# Mutating a minibinder against an HTH merR-type domain-containing protein

The target is an HTH merR-type domain-containing protein from Enterobacteriaceae.

Target sequence: MSHFTIEMLSDQCGVSMPNLRAWQRSGLLQPVRDDSGRRYFDYSHLMRIHAILKWLDRGLPLNEIARILKGEQTTQISQWEVWQEQLLATLEKTSLEKGRALLLKMGRELPAGMLLDKVVLPLRLWLGHGHASAQLTRRARFDTLIIEYATFLMQTLRKRPASGLVVIAMNSHDPLSVWLEAIRFSGEGFRIDVLQQPVPLPDLAQFAADHYLIYSDVPLTPAQLALWQQWQLDGMPLFSAGAGFATPPDLPDAANLPDAPLCENAQ

Starting binder: MILKERLERYMERSGTRDPRELLIFLLSQIRDRELIFEVFAAMRFMSDEEIQELVDEVAELDEEEAEEYLREFVIEFFRELAR

A model of the two together, with the target as the first chain:
Amino acid sequence: MSHFTIEMLSDQCGVSMPNLRAWQRSGLLQPVRDDSGRRYFDYSHLMRIHAILKWLDRGLPLNEIARILKGEQTTQISQWEVWQEQLLATLEKTSLEKGRALLLKMGRELPAGMLLDKVVLPLRLWLGHGHASAQLTRRARFDTLIIEYATFLMQTLRKRPASGLVVIAMNSHDPLSVWLEAIRFSGEGFRIDVLQQPVPLPDLAQFAADHYLIYSDVPLTPAQLALWQQWQLDGMPLFSAGAGFATPPDLPDAANLPDAPLCENAQ
Amino acid sequence: MILKERLERYMERSGTRDPRELLIFLLSQIRDRELIFEVFAAMRFMSDEEIQELVDEVAELDEEEAEEYLREFVIEFFRELAR
């Protein structure tokens, strides 16, 4: 079978339906018609999608990518900083409405991980410089937009059957971290729940989740490590995130563990 | 320790035999975040049978070996998908 619907193409290439439709409107992705006038896609479109993703990663705007695909010469432009500046400009308005609309538009054009790593996080880092009231206010307003966007993505996925994932921070000095993780995993089709407050020793028995993401921005304390090691022994389905997991914790060796209770959180 | 022992504990706890859930569990055991999301992308093009084959291969590896195997896998998978 060499013919795909747009839904099959989305499933085949790992690009969301909103992204593919935006690319179609921009002329980047044009279906072929069969003898009956029905629209279809084929393997050449899969190759084109991969090329589009590569150029988006370099920061090319969609209109420049369209010119490249038509064989036209293009001016190489890194547009990540431009997109950051466009979003920053919306924070100078008295209303956040333009910022909300722009972030939604960018989210339709970019995969979630790319949006975060190339646009959202660099701008947020820049807004973290300085302690002037105006800059702190811009950062707080931007964090509000990010949380609103995360909530929009999470609500969209509750309409579909999907694996459930609960995001829990054991340690976090940045209250936005769990929301950023929610955006990233929502782009992969997980149905997300977020715990806003860090829980140093969480009781996972209170959830009926298919998976968990454990976040920590610092190395685990000995008590946290013992709990994490017990979860590994129990076969818990845990993703790990944050700077505290940059060096993986030692996995337990059951032959070397003392004969003592390893997990107290069910009590 | 190879990942198979952890996978077997997960299957016992969860009761699932769904290859997609098994692979998601195995991905939770590695730390290379970019690789995790690349494998998610590849999974959209794979049948349940192909995913089960990948689960079987990865389960026989430890964490570091699994990362190396999966990096090579995603490169070859998308190369063959393009051609």

All structures and binding effects here are computed, and none has been checked by experiment.

## 1. S28Y+R31F

Binder S28 hydrogen-bonds to the backbone of target L238 and rests on F239, while binder loop residue R31 lies against target P248. Relative to the parent, here the starting binder, predicted engagement is greatly reduced.

Y28 hydrogen-bonds to target H211 instead, and F31 reaches target W228 and F245. The binder shifts, and its Y10 and I24 lose contacts, suggesting that the added bulk displaces it.

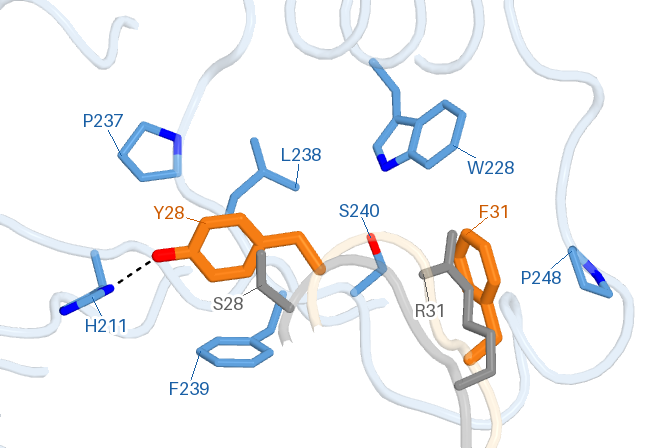
S28Y+R31F near target H211, W228, L238 and P248, with old side chains gray, new ones orange and target residues blue. Dashes in these pictures mark polar contacts in a single prediction; a bond that most other predictions lack is treated as absent in the text.

## 2. R9Q+F40Y

Binder R9 grazes target Q232, L233 and G235, while F40, in helix 3, nestles among target F185, E188, F190 and F239. With these mutations, binding is expected to fall steeply.

No reliable pose emerges. Tyrosine's hydroxyl may suit this largely aromatic site poorly, though R9Q could contribute.

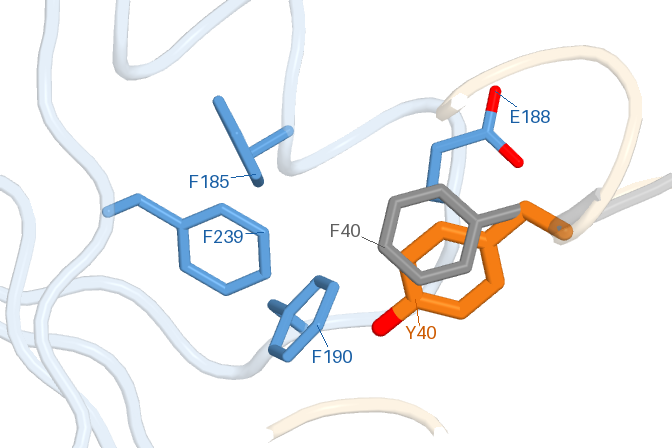
F40Y, overlaid on the parent's pose, with target F185, E188, F190 and F239.

## 3. R13I+R44L

Binder R13 leans on target M236, and R44 brushes target G187 and E188. The pair seems to diminish predicted affinity sharply.

The binder moves, leaving I13 only skimming target D234 and L44 without a lasting partner. Losing arginine's reach, or its charge near the acidic E188, may be responsible.

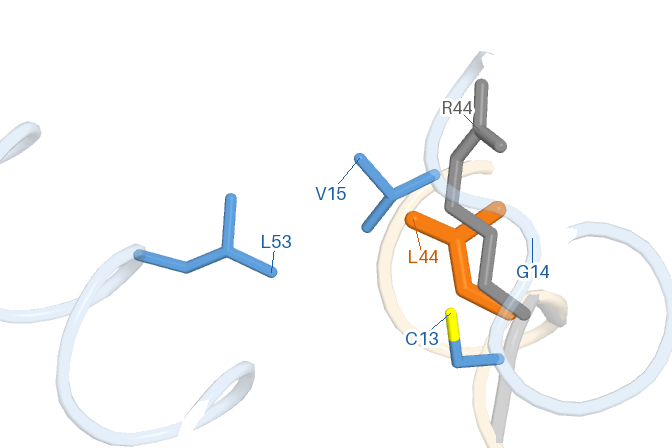
R44L, with the parent overlaid on the new pose, near target C13, G14, V15 and L53.

## 4. Y10L+E21L

Binder Y10 rests on target P237, and E21, in helix 2, hydrogen-bonds to target S163 and H211. This variant is modeled as a much weaker binder than the parent.

L10 still meets the proline, but L21 cannot form hydrogen bonds through its side chain and hardly reaches E21's partners. That loss is a likely cost.

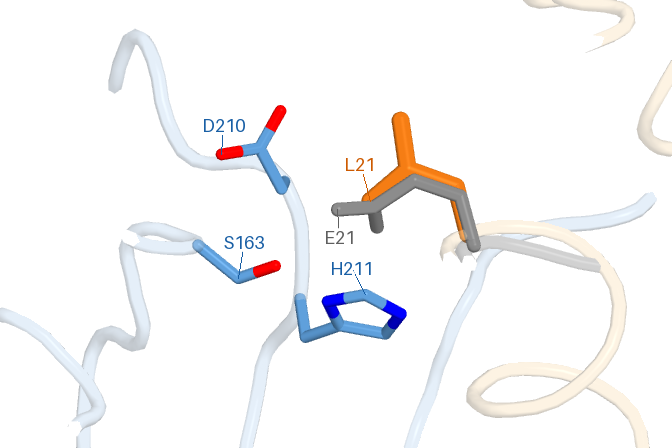
E21L beside target S163, D210 and H211.

## 5. Y10H+F37Y

Binder Y10 contacts target P237, while F37, in helix 3, covers target R184, F185 and E188. The model indicates severely impaired binding.

H10 gains a hydrogen bond to the backbone of target G235, but Y37 retains only E188. The pose changes, and binder F40 leaves target F239. Disturbed aromatic packing plausibly outweighs the new bond.

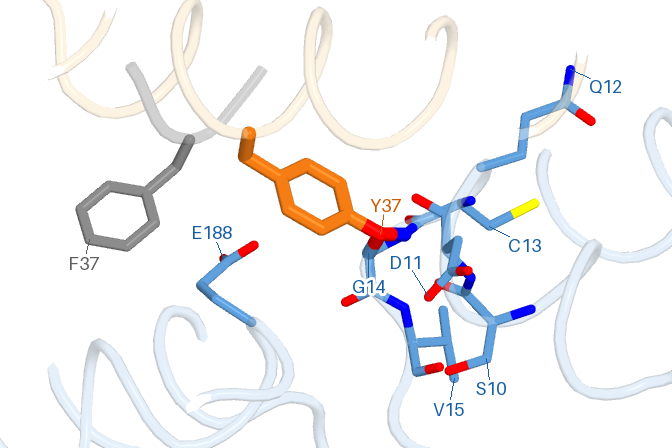
F37Y with target E188 and the stretch from S10 to V15.

## 6. R9F+I24V

Binder R9 lightly touches the target around L233, and I24, in helix 2, sits against target F190, H211 and F239. With both mutations, the complex is predicted to be less stable.

F9 remains peripheral, and the shorter V24 loses F190. Position 24 may need more reach than valine offers, and contacts gained by binder F25, S28 and Q29 apparently do not compensate.

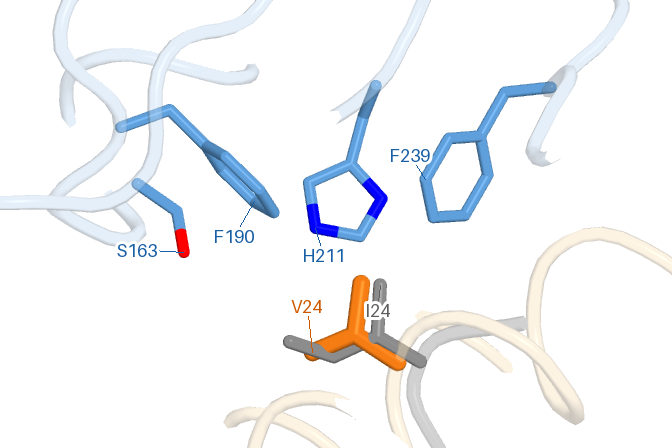
I24V among target S163, F190, H211 and F239.

## 7. F40M+R44F

Binder F40 occupies the site lined by target F185, F190 and F239, with R44 at its edge near target E188. Computed engagement drops far below the parent's.

The model finds no dependable pose. Removing both a ring and a positive charge from this face of helix 3 may be too disruptive.

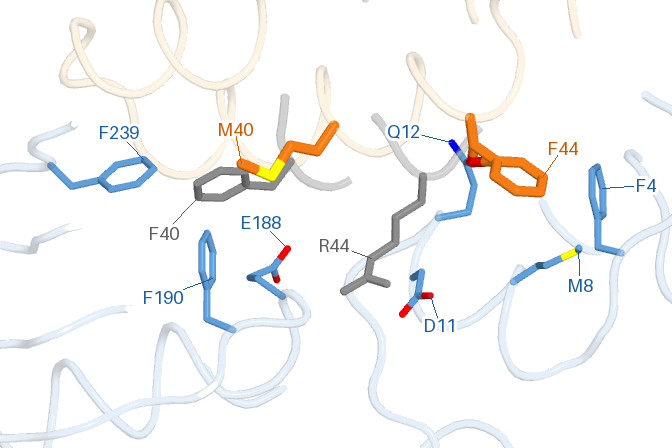
F40M+R44F with target F4, M8, E188, F190 and F239.

## 8. L22Q+R44K

Binder L22, in helix 2, has no persistent target contact, and R44 only skims target G187 and E188. Once these mutations are applied, binding is expected to rise.

K44 forms a salt bridge with target E188, hydrogen-bonds to the G187 backbone and touches G14. Lysine probably places its charge better than arginine, although Q22, still away from the interface, could act indirectly. This variant becomes the parent.

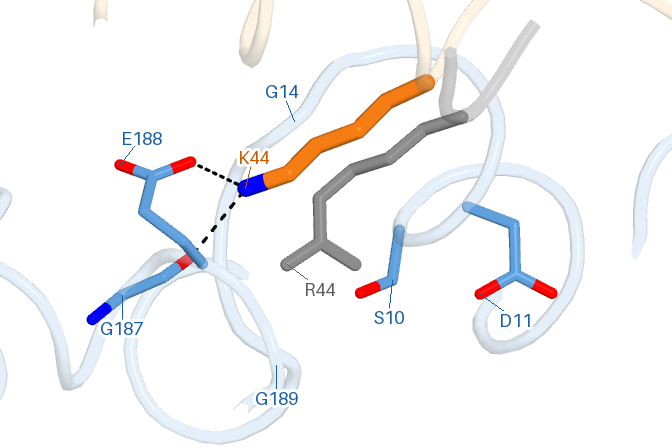
R44K near target G14, G187 and E188.

## 9. L3Y+I24R

Binder L3, in helix 1, makes no regular target contact, whereas I24 meets target F190, H211 and F239. The combination appears to lower modeled affinity.

Y3 finds no partner, and R24 keeps F190 and H211 but loses F239. Binder E21 also lies close to the like-charged target D210. Which mutation causes the decline is unclear.

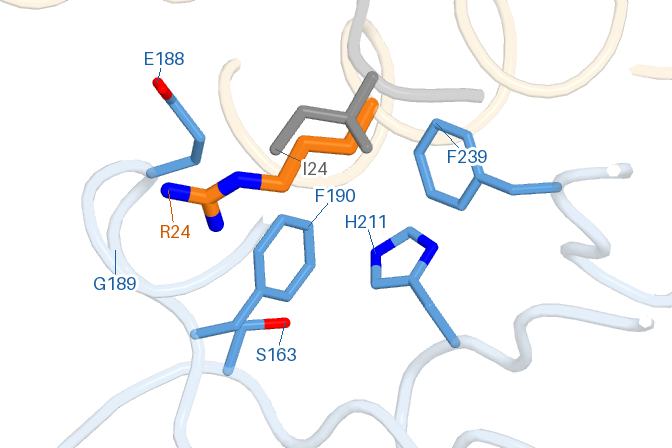
I24R with target S163, F190, H211 and F239.

## 10. I24R+F40M

Binder I24 contacts target F190, H211 and F239, and in this parent F40 rests on target E188 and F190. The variant is predicted to be the weaker binder.

R24 gives up F239, while M40 picks it up. Flexible methionine may be an imperfect substitute for a rigid ring, but its effect is not isolated.

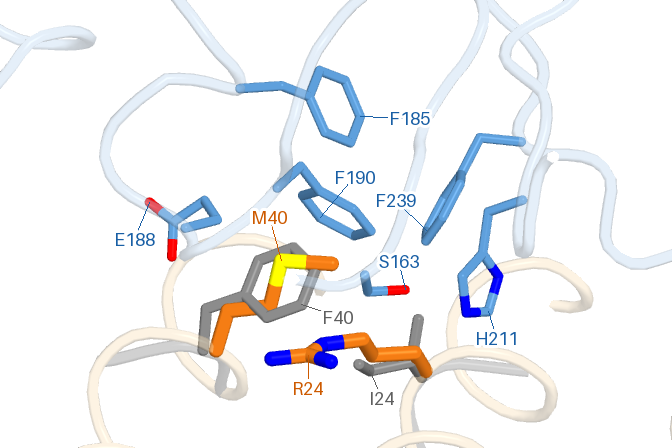
I24R+F40M among target F185, F190, H211 and F239.

## 11. F40M+F45A

Binder F40 lies against target E188 and F190, and its neighbor F45 against target Q12 and C13. Modeling points to impaired binding.

M40 again adds F239, but A45 loses contact with the target. Removing two rings probably costs more than methionine recovers.

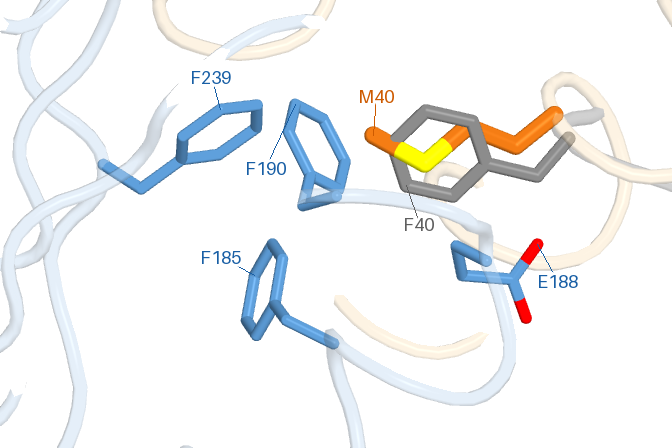
F40M with target F185, E188, F190 and F239.

## 12. I24R+E80R

Binder I24 touches target F190, H211 and F239, while E80, in helix 5, has no consistent partner. If the binder acquires both arginines, the predicted complex loses stability.

R24 trades F239 for target S163, R80 grazes target M47, and binder E21 again sits near target D210. These contacts do not clearly explain the loss.

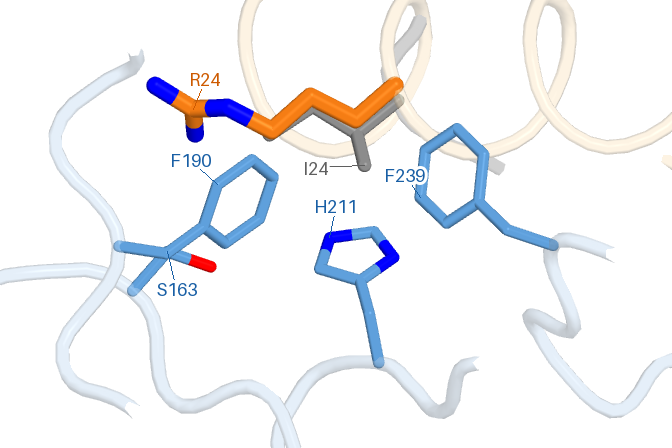
I24R beside target S163, F190, H211 and F239.

## 13. F37E+E63W

Binder F37 spans target R184, F185 and E188, and E63, in helix 5, brushes target L251. Predicted engagement is greatly reduced relative to the parent.

E37 puts a negative charge beside target E188, and W63 finds no partner. The binder shifts, and its K44 loses the hydrogen bond to target G187. Repulsion and lost aromatic packing are the likely causes.

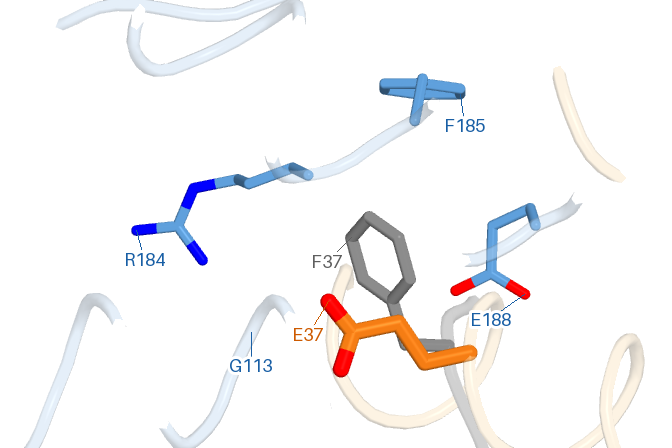
F37E near target R184, F185 and E188.

## 14. F25V+F40Y

Binder F25, in helix 2, rests on target P237, and F40 on target E188 and F190. With this pair, binding is expected to decline drastically.

The pose cannot be assigned reliably, as in the earlier F40Y variant. Suspicion falls on the hydroxyl, though removing the ring from the proline may also matter.

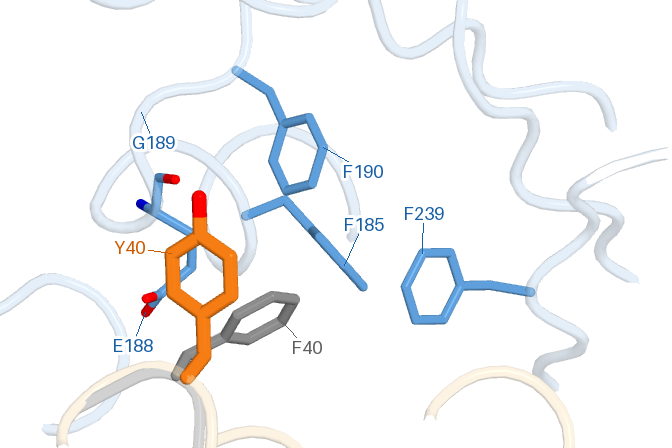
F40Y, overlaid on the parent's pose, with target F185, E188, F190 and F239.

## 15. F40Y+F45M

Binder F40 contacts target E188 and F190, while F45 contacts target Q12 and C13. The mutations seem to cut computed affinity substantially.

Y40 hydrogen-bonds to the backbone of target E188, but the binder moves and M45 disengages. The hydroxyl may be satisfied only at the expense of the wider fit.

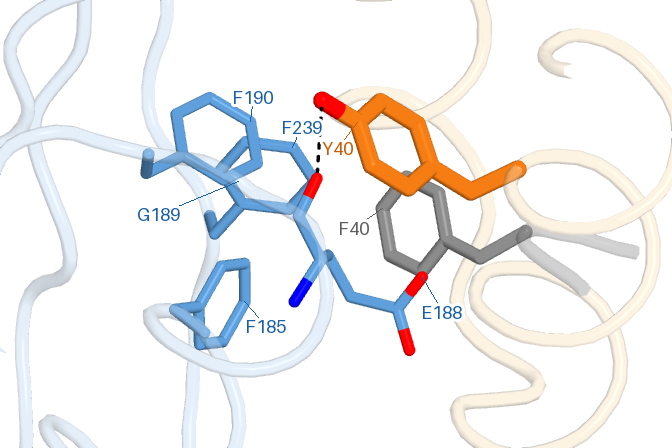
F40Y among target F185, E188, G189 and F190.

## 16. R6S+F40L

Binder R6, in helix 1, skims target L251, and F40 sits on target E188 and F190. This variant is predicted to bind about as well as the parent.

S6 loses the marginal contact, L40 keeps both partners, and binder K44 adds packing against target E188. A compact hydrocarbon side chain apparently suffices at position 40. The parent is retained.

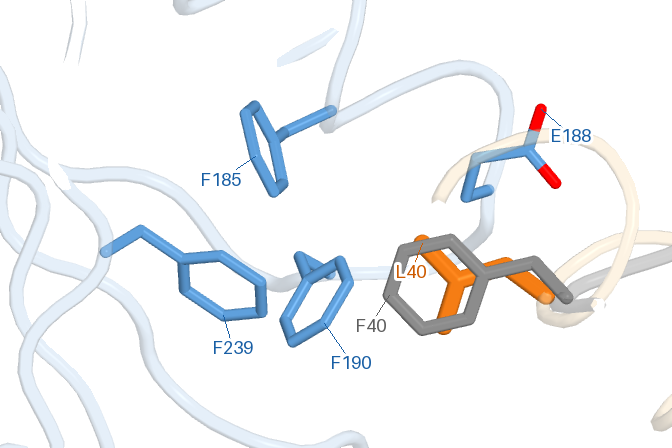
F40L with target F185, E188, F190 and F239.

## 17. L7F+I24R

Binder L7, in helix 1, has no stable target contact, while I24 lies on target F190, H211 and F239. The model indicates improved binding.

R24 contacts target S163, F190 and H211, and binder I36 leaves target F239. F7 has no steady partner, yet binder M1 now meets target Q232 and L233 and forms a backbone hydrogen bond with P252. Since the other I24R variants fare worse, F7 may help by repositioning the binder's N-terminus, although it is never tested alone. Both mutations are kept.

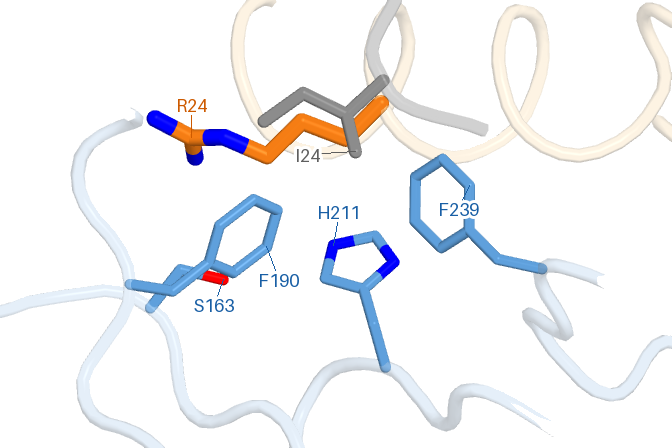
I24R against target S163, F190, H211 and F239.

## The resulting design

The best design carries L7F+L22Q+I24R+R44K. Its interface is modeled with confidence, and it is predicted to bind far better than the starting binder.

Final sequence: MILKERFERYMERSGTRDPREQLRFLLSQIRDRELIFEVFAAMKFMSDEEIQELVDEVAELDEEEAEEYLREFVIEFFRELAR

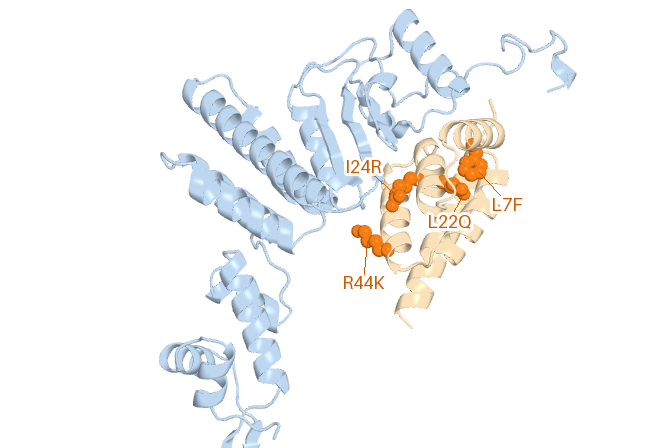
The final complex, with the target pale blue, the binder pale orange and the mutated side chains as orange spheres.

## What the predictions favor

Because the mutations come in pairs, individual preferences are inferences. In binder helix 3, the predictions favor phenylalanine at 37 against target R184, F185 and E188, and phenylalanine or leucine at 40 against target F190. Lysine at 44 complements target E188 and the G187 backbone, while binder R33 forms a salt bridge with target E181.

In helix 2, they favor keeping the hydrogen bonds from binder E21 to target S163 and H211, and from the small S28 to the backbone of target L238. Position 24 accommodates isoleucine or, alongside F7, arginine. The binder's Y10 and F25 rings rest on target P237, and its R13 lies along target M236.

The predictions discourage tyrosine at binder positions 37 and 40, methionine at 40, negative charge at 37, hydrophobic replacements at 21 or 44, removal of the F45 ring, and bulky rings at 28 and 31 together. New local contacts seldom appear to repay a disturbed fit, since every variant that shifts the pose is predicted to bind much more weakly.